The binder covers a surface of the nucleoside diphosphate kinase regulator, from the Bacteroidota/Chlorobiota group, where strands bearing aromatic and aliphatic side chains meet short helices and loops. It is a helical minibinder of 81 residues and makes most of its contacts through its second helix.

Target sequence: MSGIMQKEIILSKLDSQRLRERISLTKTTKESYALLNEISKAVIVEPQEIPADVVTMNSIVQFQYSKKAWEMQIVYPEDADIQKNKVSIFAPIAAALIGYKKGDVVDWSVPGGSIQLEILNIIYQPEAAGDFHL

Starting binder sequence: QDIIEEAEKLFKASKKSDDPDDIYFRLLMFYEYLYYQFIPVEARIKKDEDKDEKKKYKKKRKKYRKTMEKLAKELKKILKQ

The predicted pose of the binder on its target:
């Protein structure tokens, strides 16, 4: 038996429901299919119980790429705005980060292979801030 | 804000940058942002045969097509280096 286990992401019940709803409204793509598959395997918790170091919808996450730290807010598609660093969950980079926690290294599928991103900090998590209505 | 204008700012910045990882990341992020503009709608338009919605989609796709092609070209150029 391999000692390597696929890590399940953590999602709030609310985020899981909202993500499934948006996915149902889109064209099936490799990216949306992969996102739905990840969601189906997720550990589901109530919004009040999600750990503060988990990347959730509407979180502002800081992560390492190469020698530099980057920030983005992971949002639903209708809120995407490249000028404000608000990135749709359907973008592969956002999908790579959702549900993982501070200290995790995730794989971002890009043309030519895979890029590793390390989650450095969750600058804003709605659940930790009490913003459960977002 | 004009997304095409923002893309041109990015192309200008890419010529001045000495950090290829920074430019690659920014170009790829912009490409992924634009990619969303088309994929969520395409399958619905084909199914519904709604002429007005189909026309809006085609116009939007045409508006960004050259920018997407330029982004893809620059990404390929960076990968060859």

All structures and binding outcomes here are computational predictions, and none has been measured. Each trial modifies the best design so far and is compared with it.

The first trial combines F25L and E32M, and predicted affinity falls sharply. In the starting binder, Phe25 nestles among the target's Phe63, Tyr65, Trp70, Ile93 and Trp108, while Glu32 hydrogen bonds to Trp108 and the backbone of Ile93. The variant cannot be placed reliably on the target, and neither substitution can be blamed individually.

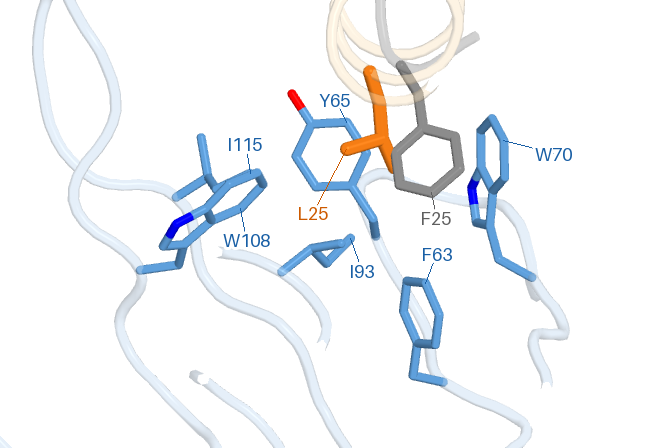
F25L beside target Phe63, Tyr65, Trp70, Ile93 and Trp108, with the old side chain gray, the new one orange and target residues blue. Only one of the repeated predictions is pictured each time, with dashes for its possible hydrogen bonds; the text follows the consensus of the predictions, so the two can differ.

Y36W leaves predicted binding essentially unchanged. The binder's Tyr36 rests against target Phe90, and tryptophan keeps that contact while also reaching Ala91. The larger ring fits without evident benefit, so tyrosine stays.

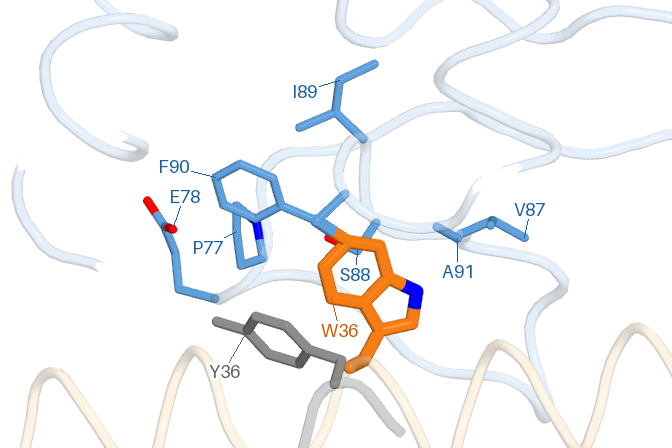
Y36W near target Ser88, Phe90 and Ala91.

P40M is predicted to improve binding. Pro40, in the binder's second helix, only grazes target Thr26, whereas methionine lies against Phe90. A long, flexible, nonpolar side chain plausibly suits this aromatic surface, though several contacts shift elsewhere too. This variant becomes the best design so far.

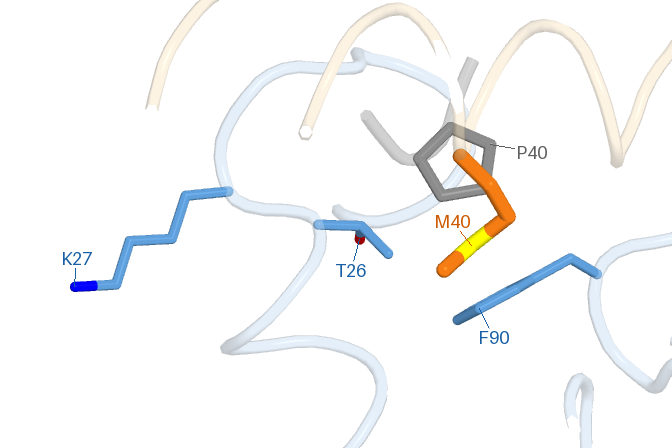
P40M with target Thr26, Lys27 and Phe90.

With M29V, predicted binding is weaker. The binder's Met29 extends to the target's Met72, Val87 and Ile93, but valine touches only Trp108. It is probably too short to fill this hydrophobic patch, and methionine is retained.

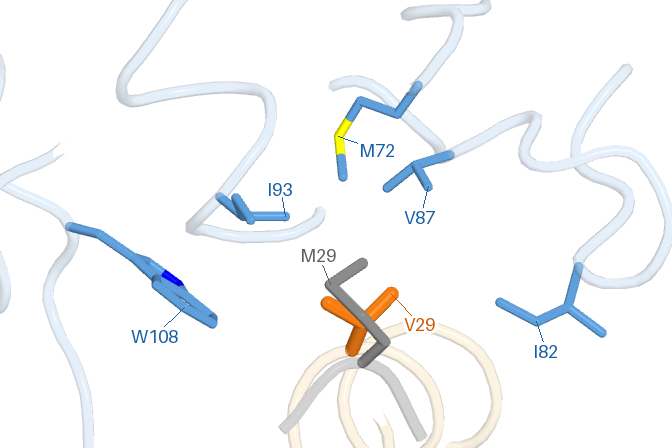
M29V among target Met72, Val87, Ile93 and Trp108.

E32L is predicted to impair binding severely. Leucine is nonpolar like the target's nearby Pro92, Ile93 and Trp108, yet it cannot accept the hydrogen bonds that the binder's glutamate receives from the Ile93 backbone and Trp108. No trustworthy bound arrangement emerges, which suggests that this otherwise greasy spot needs a polar partner. Glutamate stays.

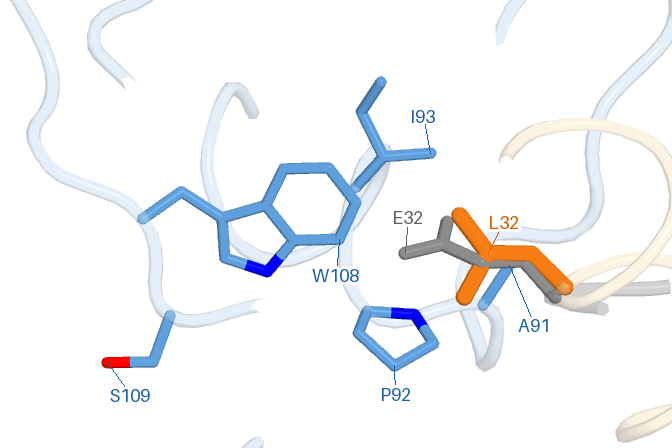
E32L next to target Pro92, Ile93 and Trp108.

L28I makes little difference to predicted affinity. At this binder position both isomers sit against the target's Trp108 and Val110, so moving the branch point appears to be tolerated. The design keeps leucine.

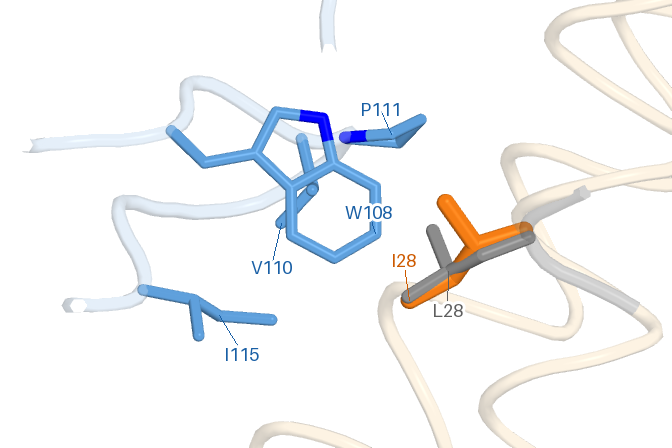
L28I facing target Trp108 and Val110.

When I4V and Y35N are made together, predicted affinity falls. Position 4, in the binder's first helix, has no consistent target contact with either side chain. The binder's Tyr35 leans on target Glu31 and Pro92, and asparagine trades that packing for a hydrogen bond to Glu31. Losing the ring may be the cost, but a contribution from I4V cannot be excluded. Neither is kept.

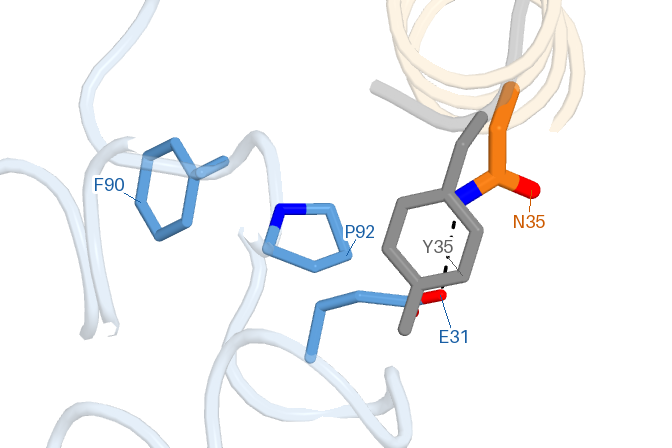
Y35N near target Glu31, Phe90 and Pro92.

D21S makes predicted binding much weaker. The binder's Asp21 hydrogen bonds to Ser66 in a target loop, while serine merely brushes that residue and its neighbors. Contacts also disappear at binder Met29, Phe30 and Tyr35, so the carboxylate may help seat the whole helix. Aspartate remains.

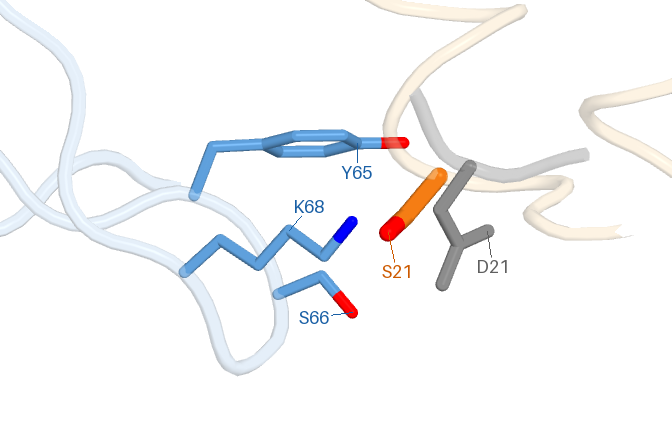
D21S beside target Tyr65, Ser66 and Lys68.

I39V is predicted to impair binding. Ile39, further along the binder's second helix, presses against target Thr26 and Glu31, whereas valine makes only glancing contact with target Thr29. Being one carbon shorter seems enough to put this edge of the site out of reach, and the substitution is dropped.

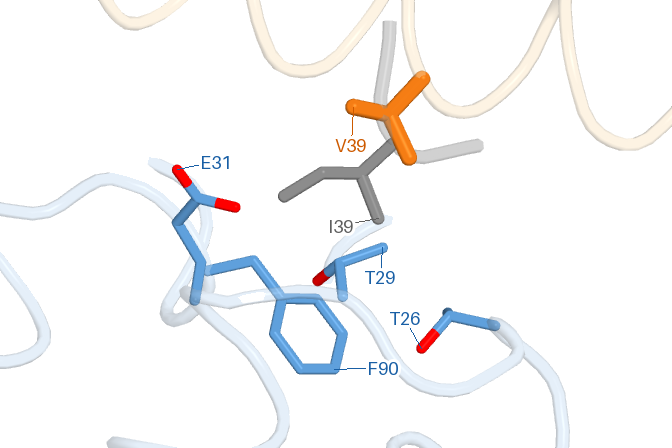
I39V with target Thr26, Thr29 and Glu31.

Predicted affinity falls steeply with M29R. Arginine gains a hydrogen bond to target Asn85 but gives up methionine's packing on Met72, Val87 and Ile93. Together with the valine result, this suggests that binder position 29 needs both length and nonpolar character, so methionine stays.

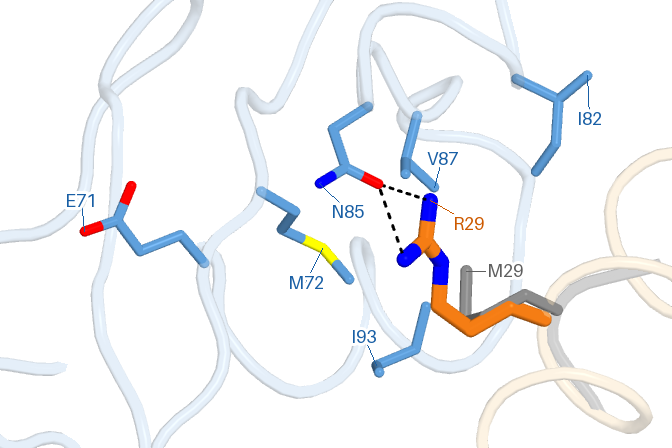
M29R among target Met72, Asn85, Val87 and Ile93.

F25Y has no appreciable effect on predicted binding. Tyrosine loses touch with target Ile93 but remains within the cluster of Phe63, Tyr65, Trp70 and Trp108. The pocket apparently accommodates a hydroxyl on the binder's ring without rewarding it, and phenylalanine is kept.

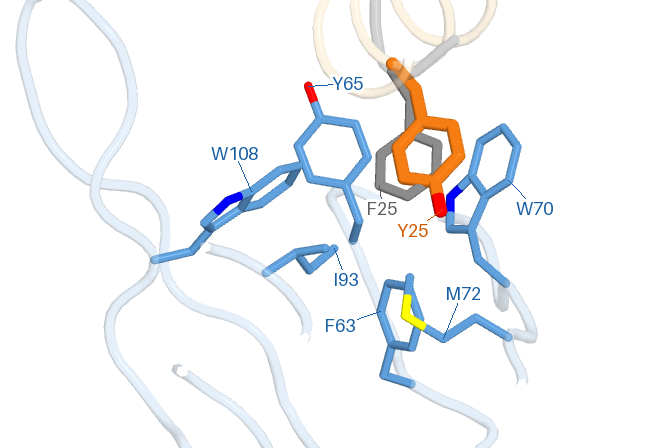
F25Y surrounded by target Phe63, Tyr65, Trp70, Ile93 and Trp108.

After E32R, predicted binding is far weaker. As with leucine here, the binder has no dependable position on the target. Arginine is polar, but its side chain donates hydrogen bonds, while the target's Ile93 backbone NH and Trp108 indole NH call for an acceptor. That mismatch is a likely cause, and glutamate is retained.

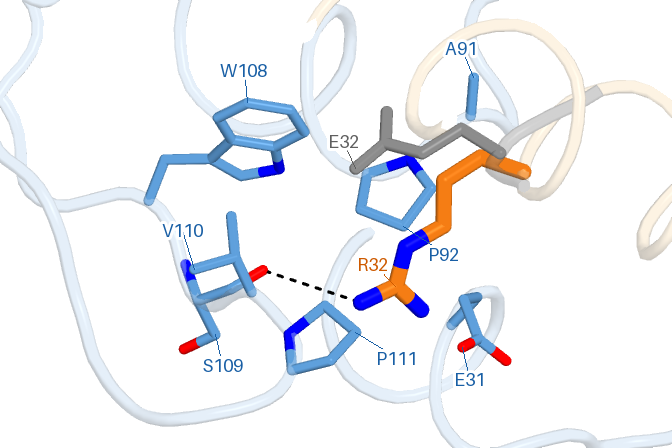
E32R near target Pro92 and Trp108.

L28W is predicted to impair binding greatly. Tryptophan preserves leucine's contacts with target Trp108 and Val110 and adds Pro111, but binder Tyr31, Tyr35 and Ile39 each lose a contact. Since isoleucine is tolerated here, the likely problem is bulk that nudges the helix out of place. Leucine stays.

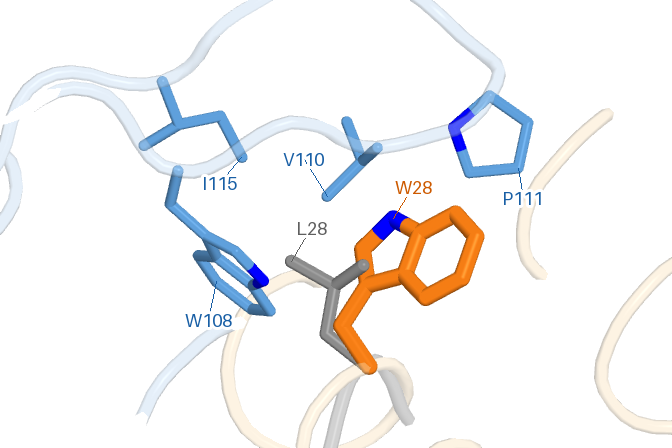
L28W against target Trp108, Val110 and Pro111.

With F25L on its own, predicted affinity falls. Leucine still meets the target's Tyr65, Trp70 and Trp108 but no longer reaches Phe63 or Ile93. Tyrosine also misses Ile93 without penalty, so the loss of Phe63 or of ring-to-ring packing is the better explanation. The binder keeps its phenylalanine.

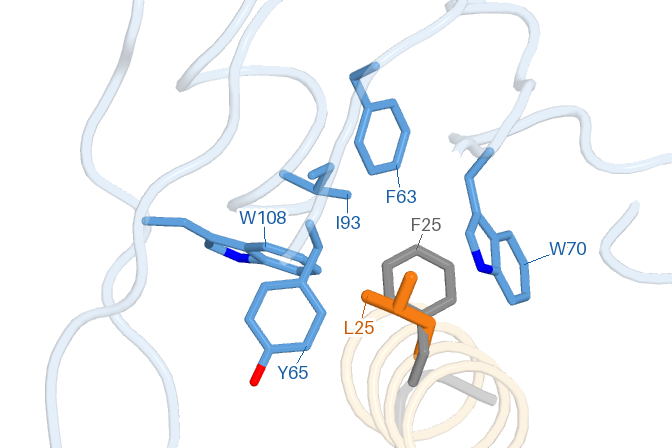
F25L within the pocket of target Phe63, Tyr65, Trp70, Ile93 and Trp108.

Y36V makes predicted binding stronger. In the best design so far, Tyr36 contacts target Ala80, Ser88 and Phe90, and valine exchanges Ala80 for Ala91. Tryptophan also reaches Ala91 with no gain, albeit in an earlier design, so that contact alone is an unlikely explanation. A compact side chain may simply let the helix settle more comfortably. Valine is carried forward.

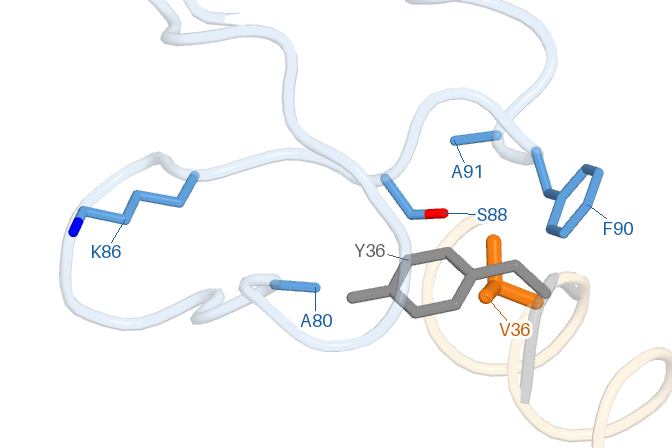
Y36V near target Ala80, Ser88, Phe90 and Ala91.

Predicted affinity holds roughly steady with R26F. The binder's Arg26 is only in light contact with target Trp70, and phenylalanine packs against it properly, but binder Tyr24 loses its contact with Tyr65. The two effects may cancel, and arginine remains.

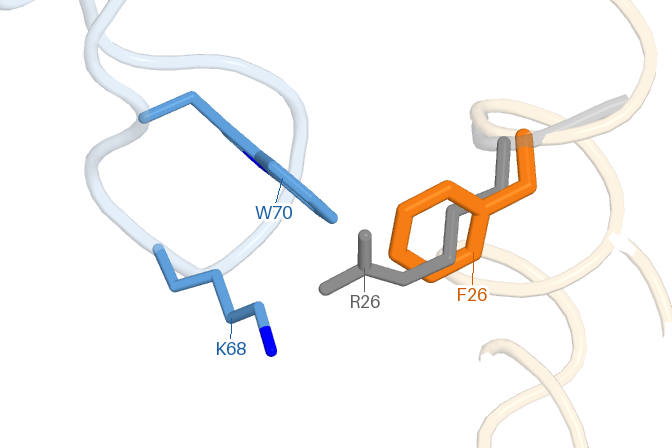
R26F beside target Lys68 and Trp70.

E6L and L75I together are predicted to improve binding. In the binder's first helix, Leu6 lies against target Gln83, which glutamate hardly reaches in the preceding design. In the third helix, Ile75 gives up leucine's contact with target Pro111. Meanwhile binder Leu28 picks up Pro111 and Tyr24 gains a hydrogen bond to the backbone of target Gly112, as some other contacts fade. The gain may reflect a small repositioning and cannot be assigned to either substitution. Both enter the best design so far.

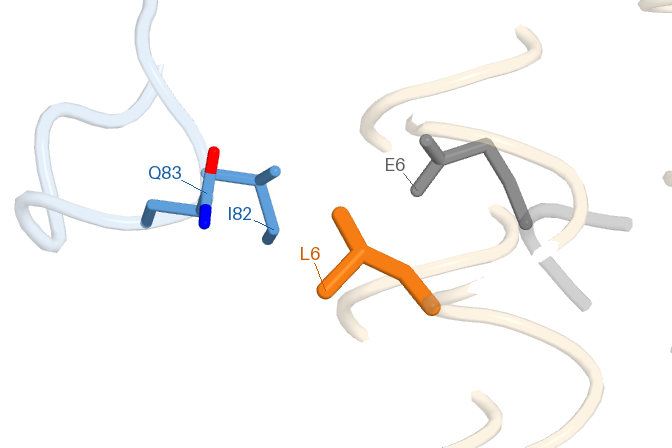
E6L next to target Ile82 and Gln83.

With E32D, predicted binding is weaker. Aspartate retains the hydrogen bonds to the target's Ile93 backbone and Trp108, as well as the packing on Pro92, so its own contacts do not explain the decline. The shorter side chain may pull the helix into a different position, since binder Leu6, Asp21 and Tyr24 lose contacts while other residues gain them. Glutamate is kept.

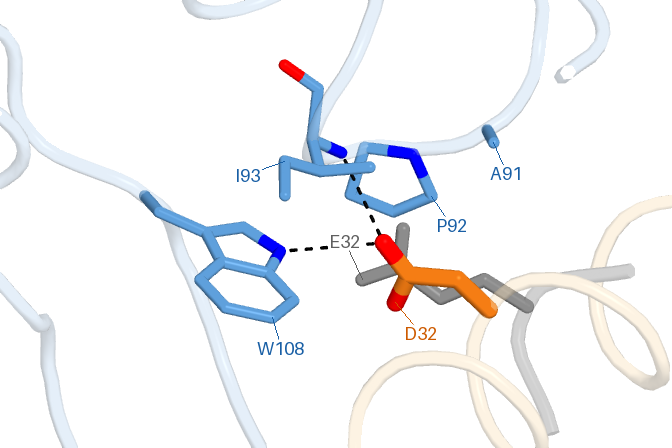
E32D with target Pro92, Ile93 and Trp108.

The best design overall carries E6L, Y36V, P40M and L75I. Its predicted binding is much stronger than that of the starting design, and its interface is modelled with confidence.

Final binder sequence: QDIIELAEKLFKASKKSDDPDDIYFRLLMFYEYLYVQFIMVEARIKKDEDKDEKKKYKKKRKKYRKTMEKLAKEIKKILKQ

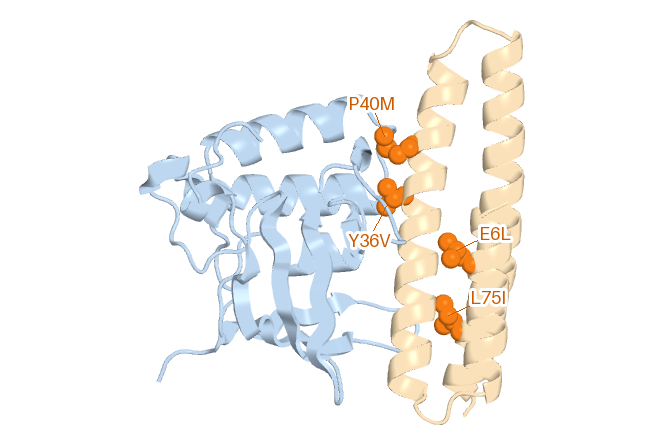
The final complex, with the target pale blue, the binder pale orange and side chains that differ from the start shown as orange spheres.

For this target, the predictions favor a helix that lays well-fitted nonpolar side chains between polar anchors. Binder position 25 needs an aromatic ring, phenylalanine or tyrosine, for the cluster around target Phe63 and Trp70. Position 29 suits a long nonpolar residue such as methionine against Val87 and Ile93, and position 28 suits leucine or isoleucine against Trp108 and Val110. The anchors are the binder's Glu32, accepting hydrogen bonds from Trp108 and the Ile93 backbone, and Asp21, bonded to Ser66.

Around target Phe90, the predictions favor a compact valine at binder position 36 and methionine at 40, with isoleucine preferred to valine at 39. Leu6 with Ile75, and keeping Ile4 with Tyr35, are supported only as pairs. The changes to avoid are shortening the side chains at 21, 25, 29, 32 or 39, removing the carboxylate at 32, putting arginine into the hydrophobic patch at 29, and crowding position 28 with tryptophan.